# Side-chain choices in a minibinder against a DUF488 protein

The target was a DUF488 domain-containing protein: MDIRLKRAYDHAARSDGPRILVDRIWPRGVAKEDADIAHWLKGLAPSSELRKWFGHDPDRWPGFRDRYFKELKSDGAAEDLDLFRQILKEHKRVTLVFAAKDTDHNNAVALRDFALSDQL

The starting binder was a helical design of 76 residues: SKEEARRWLQAEFAEAARQYREEGYTPREIMPELVYEGEGLLEYQRNRGQLTPEFLEAHEEVLAEVLRALEEEARQ

The site centred on a target loop running from Arg24 to Ala31, which offered exposed backbone and a nonpolar Ile25. Around it lay the target's Tyr9, His56 and positively charged Arg7, Arg51, Lys52 and Lys101. The binder faced this surface with helices 1 and 2.

All structures and binding outcomes here are predictions, with no experimental measurements behind them. Each mutant of the binder was built on and compared with the baseline, the best design up to that point.

## Asn47Phe

Asn47Phe was predicted to make the binder less potent. The helix 2 asparagine had hydrogen-bonded to the backbone of target Tyr9, which a phenylalanine side chain cannot do. The binder took a different pose, with the ring against target Trp26 and Ile37 through Trp40.

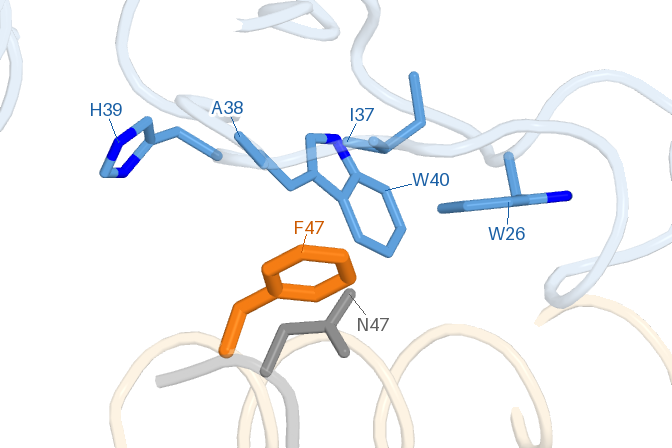
Asn47Phe, with the old binder overlaid on the new pose: old side chain gray, new orange, and target Trp26 and Ile37 through Trp40 blue. Dashes in these pictures mark polar contacts in a single prediction; the discussion ignores those that don't recur across predictions.

## Tyr36Ser

Tyr36Ser, modelled against the target, showed a large loss in affinity. From helix 2, tyrosine had rested against target His56, Ala100 and Lys101 and hydrogen-bonded to the Lys101 backbone. Serine, probably too short to reach, made no lasting contact.

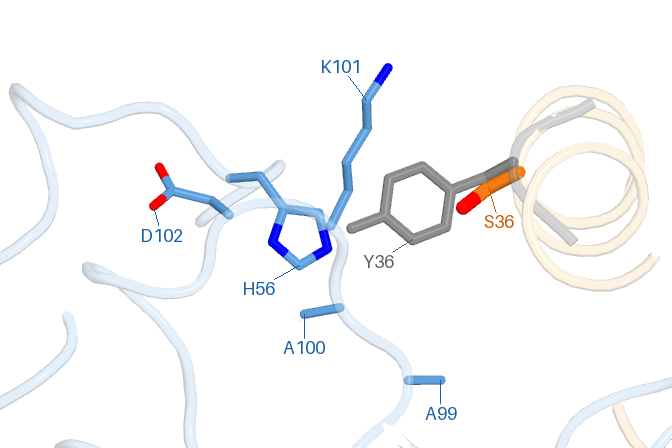
Tyr36Ser beside target His56, Ala100 and Lys101.

## Trp8Tyr and Glu37Gly

The form carrying Trp8Tyr and Glu37Gly was predicted to grip more tightly and became the baseline. On helix 1, Tyr8 replaced packing against target Gly29 with a hydrogen bond to its backbone. On helix 2, Gly37 gave up glutamate's packing and backbone bond with target Arg28, which now bonded to the backbone of binder Glu12. Glycine may have made room for that arginine, but neither mutation was tested alone.

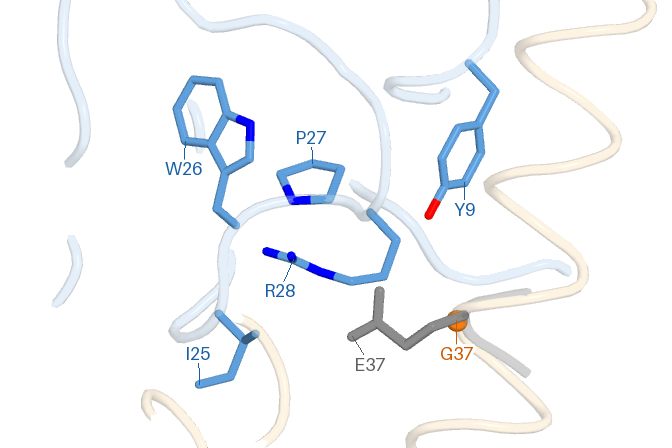
Glu37Gly near target Tyr9 and Arg28.

## Gln19Ile and Glu43Trp

Together, Gln19Ile and Glu43Trp were predicted to leave the binder far less potent. On helix 1, Ile19 still touched target Ile25 but lost glutamine's hydrogen bond to the Trp26 backbone. On helix 2, Trp43 lost the salt bridge to target Arg7 and met Lys32 and Ile37 in a different pose. Either mutation could have been responsible.

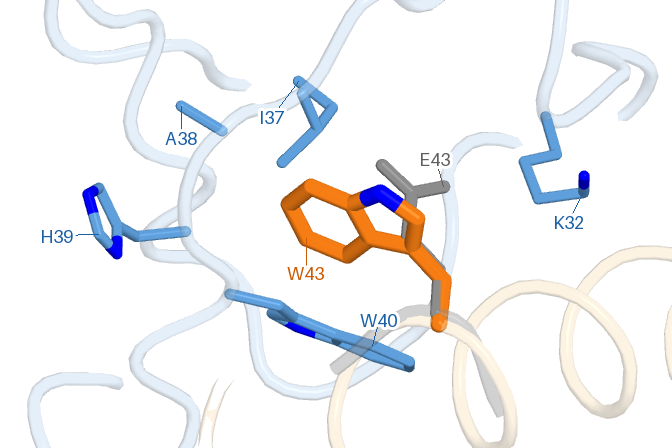
Glu43Trp near target Lys32 and Ile37, with the old binder overlaid on the new pose.

## Glu39Lys

Glu39Lys brought a large loss in computed affinity. The helix 2 glutamate had formed a salt bridge with target Lys101. Lysine presumably turned attraction into repulsion, and the mutant could not be placed reliably.

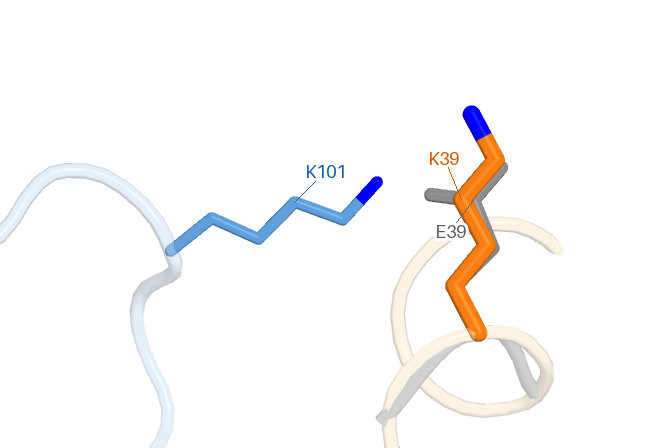
Glu39Lys, overlaid on the earlier pose, beside target Lys101.

## Glu33Lys

The Glu33Lys form was expected to grip far less tightly. It removed helix 2's salt bridge to target Arg51, and no dependable pose emerged. Again, the likely cause was one positive charge facing another.

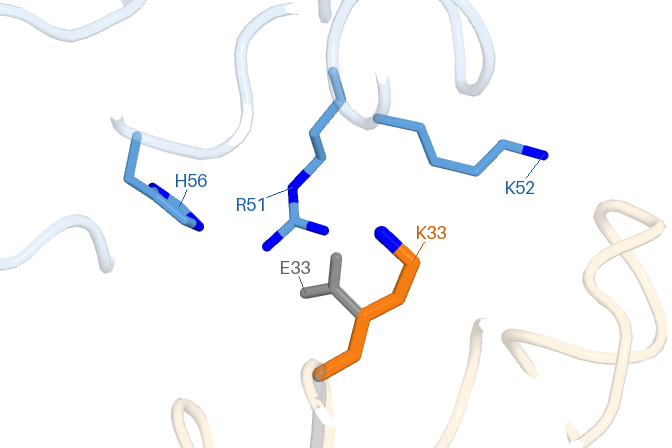
Glu33Lys, overlaid on the earlier pose, near target Arg51, Lys52 and His56.

## Gln19Val

Gln19Val made the binder far less potent in the prediction, and its placement was uncertain. Glutamine had lain against target Ile25 while bonding to the Trp26 backbone. Short, branched valine cannot supply that bond and suits helices less well, and either drawback may have mattered.

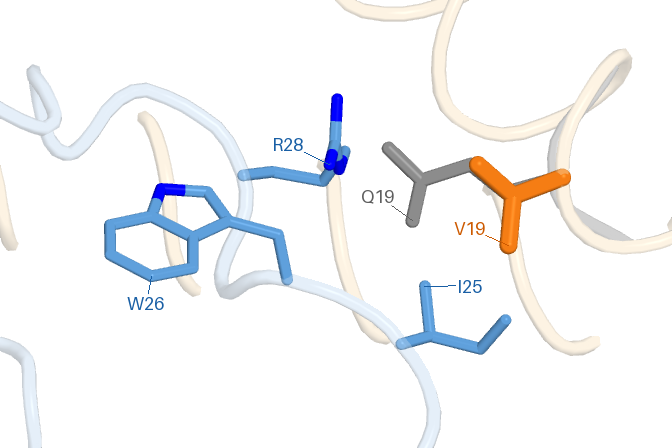
Gln19Val, overlaid on the earlier pose, near target Ile25, Trp26 and Arg28.

## Tyr36Leu

Tyr36Leu showed a steep drop in predicted affinity. Leucine could not reproduce tyrosine's hydrogen bonds to target His56 and the Lys101 backbone, and it settled against Gly29 and Val30 in a different pose. Nonpolar bulk alone was apparently insufficient.

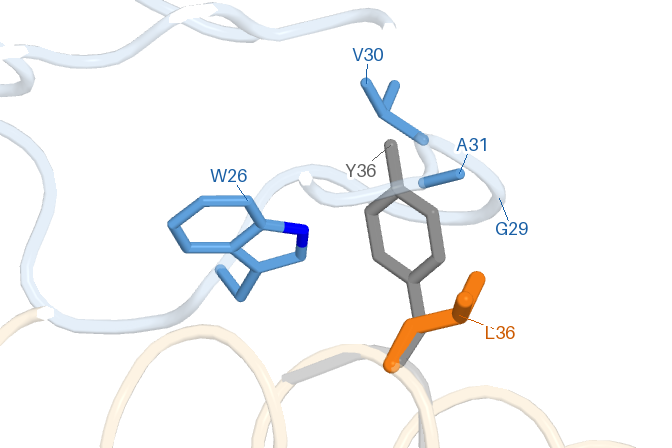
Tyr36Leu near target Gly29 and Val30, with the old binder overlaid on the new pose.

## Leu41Trp

The Leu41Trp form was modelled as gripping far less tightly. Both side chains reached from helix 2 to target Arg28 and Gly29, but neighbouring contacts shifted. Arg28 gained contact with binder Phe13 and lost its bonds to binder Glu12, while binder Tyr25 left target Ser48. The larger ring may have crowded the loop.

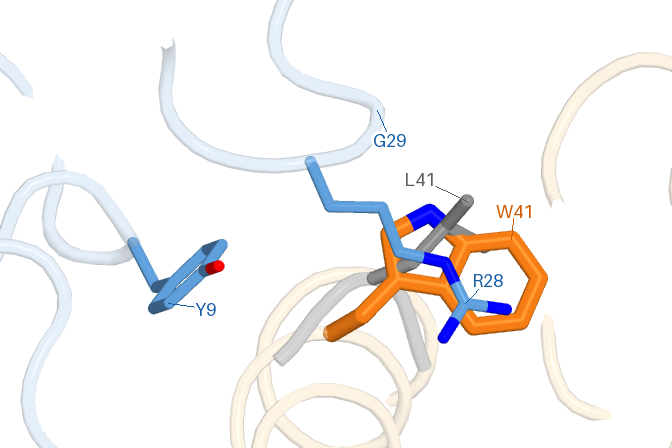
Leu41Trp beside target Tyr9, Arg28 and Gly29.

## Gln19Met and Tyr36Arg

Gln19Met with Tyr36Arg was predicted to make binding far weaker. In a changed pose, methionine lay against target Arg24, Ile25 and Arg51, and arginine against Gly29. The old hydrogen bonds to target Trp26, His56 and Lys101 were gone, though the two mutations' effects could not be separated.

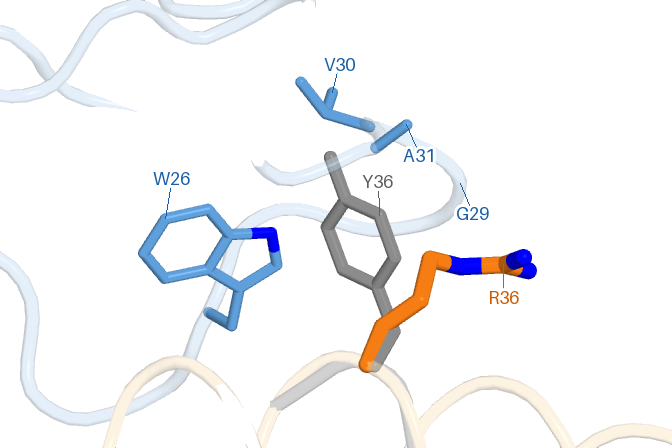
Tyr36Arg in the double mutant, near target Gly29, with the old binder overlaid on the new pose.

## Glu12Arg

Glu12Arg produced little change in computed affinity and was not kept. The helix 1 glutamate had formed a salt bridge with target Arg28 and bonded to the Gly29 backbone, whereas arginine only grazed them. New hydrogen bonds to Arg28 from the backbones of binder Glu33 and Leu34 may have compensated.

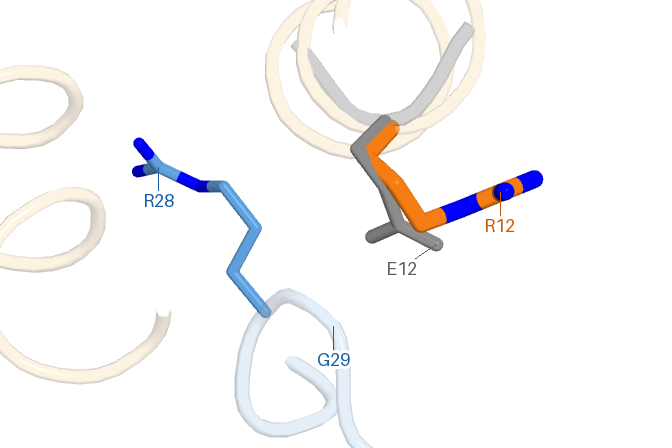
Glu12Arg beside target Arg28 and Gly29.

## Glu43Gln

The Glu43Gln form was predicted to hold far less tightly, with no trustworthy pose. Glutamate had touched target Tyr9 and paired with Arg7, despite the like charge of nearby Asp10. Because glutamine is similar in size but neutral, the negative charge was probably what counted.

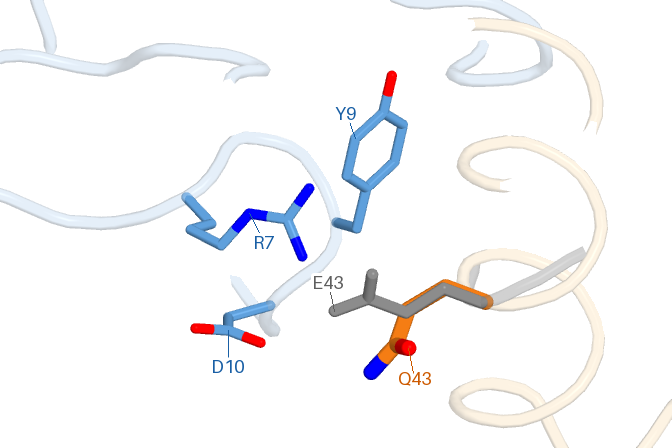
Glu43Gln, overlaid on the earlier pose, near target Arg7, Tyr9 and Asp10.

## Glu23Asp

Glu23Asp was expected to render the binder far less potent. From helix 1, glutamate had paired with target Arg24 and hydrogen-bonded to Ser48. The shorter aspartate paired with target Arg51 instead, and binder Gln19 lost its bond to target Trp26. Since charge was unchanged, reach seemed to matter.

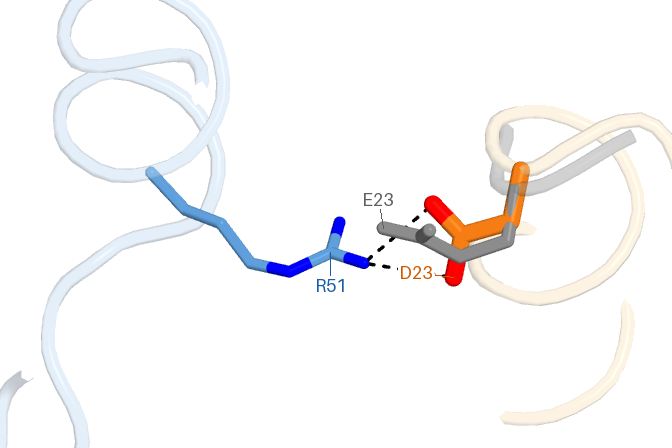
Glu23Asp near target Arg51, with the old binder overlaid on the new pose.

## Tyr36Arg

Tyr36Arg alone caused a large loss in modelled affinity, so Gln19Met was not needed for such a drop. The pose changed, and the residue left target His56, Ala100 and Lys101 for Gly29. A positive charge was plausibly unwelcome beside that lysine.

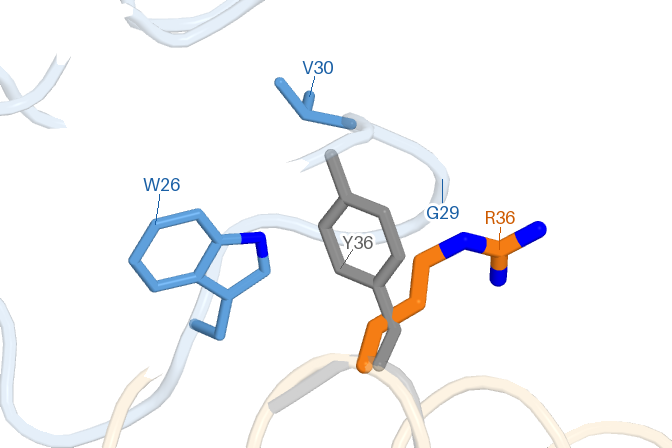
Tyr36Arg near target Trp26, Gly29 and Val30, with the old binder overlaid on the new pose.

## Tyr25Gln and Tyr36Gln

The form with Tyr25Gln and Tyr36Gln had a far weaker predicted grip. In the binder's loop, Gln25 kept contact with target Lys52 but lost Ser48. Binder Gln36 only brushed tyrosine's former partners and lacked its hydrogen bonds. Other contacts loosened too, although binder Arg48 gained a salt bridge to target Asp34. Neither mutation could be singled out.

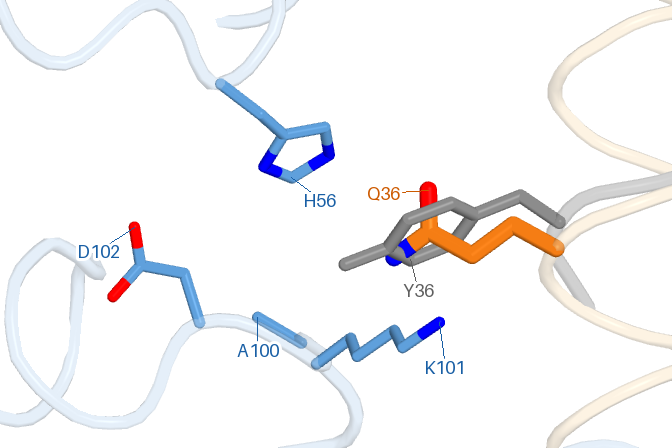
Tyr36Gln near target His56, Ala100 and Lys101.

## Arg68Ala

Arg68Ala was predicted to leave the binder about equally potent and was not kept. Neither side chain at this helix 3 position made lasting contact with the target, which fits the outcome.

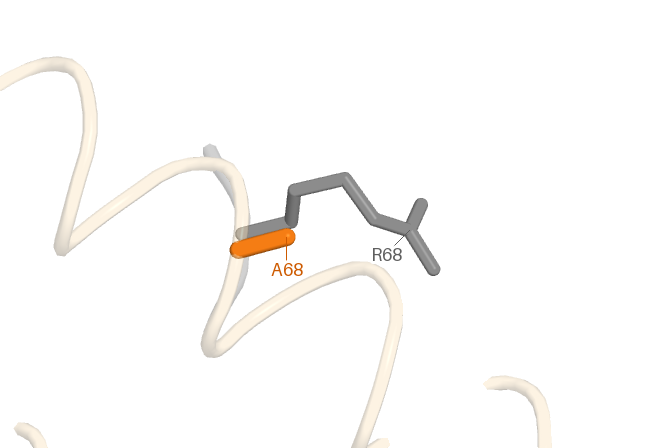
Arg68Ala, with no target residue close enough to draw.

## Ala16Gly

Ala16Gly gave a gain in computed affinity and joined the baseline. The helix 1 alanine had pressed against target Arg28, which glycine hardly touched, and binder Arg48 gained contact with target His11. Removing the methyl group may have eased the fit, but the contacts do not clearly explain the gain.

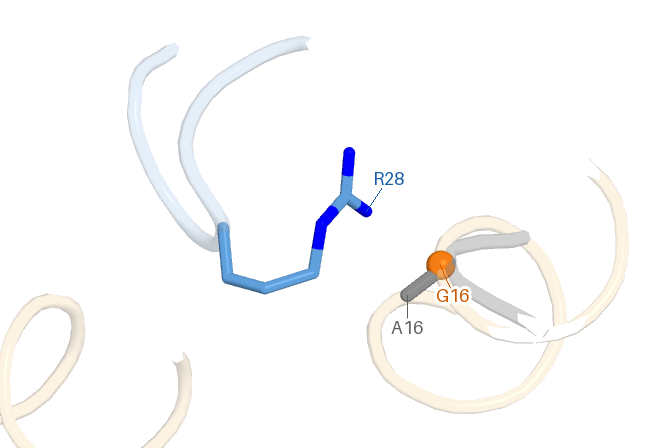
Ala16Gly beside target Arg28.

## Tyr36Glu

The Tyr36Glu form was predicted to grip about as tightly as the new baseline, so tyrosine stayed. Glutamate lost the ring's packing but, unlike the earlier replacements, kept the hydrogen bond to the backbone of target Lys101. That bond, perhaps aided by complementary charge, may have sufficed, although the baseline had also changed since those mutants.

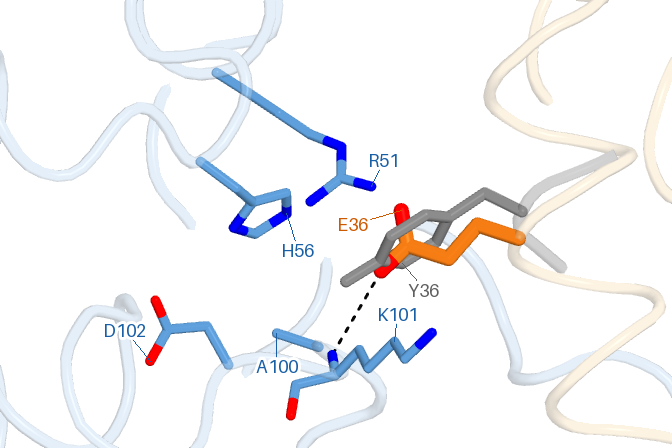
Tyr36Glu near target His56, Ala100 and Lys101.

## Glu12Ser

Glu12Ser left predicted potency about the same and was not kept. Serine preserved the hydrogen bonds with target Arg28 and Gly29 but not the salt bridge. Binder Tyr8 gained packing against target Gly29, while binder Arg48 left target His11. As with Glu12Arg, the salt bridge appeared dispensable.

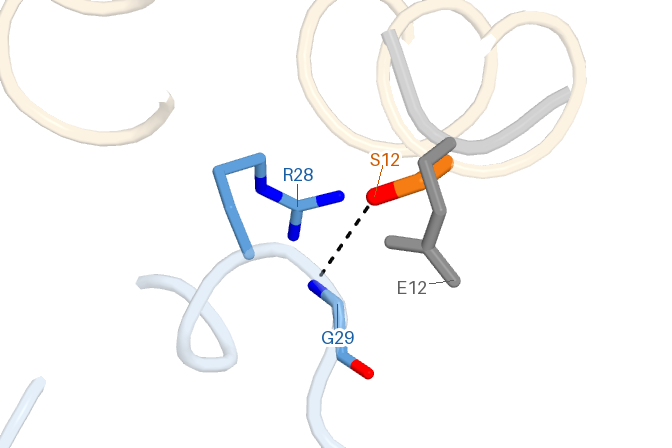
Glu12Ser beside target Arg28 and Gly29.

## The final design and what the target favors

The best design carried Trp8Tyr, Ala16Gly and Glu37Gly: SKEEARRYLQAEFAEGARQYREEGYTPREIMPELVYGGEGLLEYQRNRGQLTPEFLEAHEEVLAEVLRALEEEARQ

It was predicted to bind far better than the starting design, and its interface was modelled with confidence.

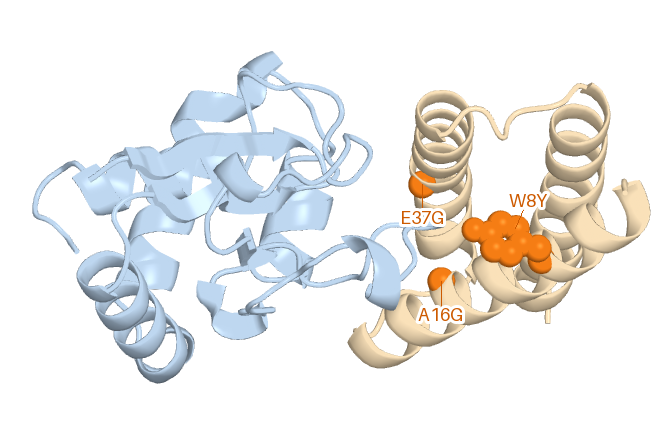
The final complex, with the target pale blue, the binder pale orange and side chains that differ from the start as orange spheres.

The predictions favored acidic side chains facing the target's positive charges: binder Glu23, Glu33, Glu39 and Glu43 opposite target Arg24, Arg51, Lys101 and Arg7, respectively. They also favored hydrogen bonds to exposed target backbone, from binder Gln19 to Trp26 and from tyrosine or glutamate at binder position 36 to Lys101.

Near target Arg28 and Gly29, they leaned toward less bulk on the binder: glycine at 16, leucine rather than tryptophan at 41, and Tyr8 with Gly37 as a pair. Binder positions 12 and 68 tolerated the changes tried.

The mutations to avoid, by these predictions, were charge reversal at 33 or 39, loss of charge at 43, a shorter acid at 23, and side chains at 19, 36 or 47 that gave up their hydrogen bonds to the target's backbone.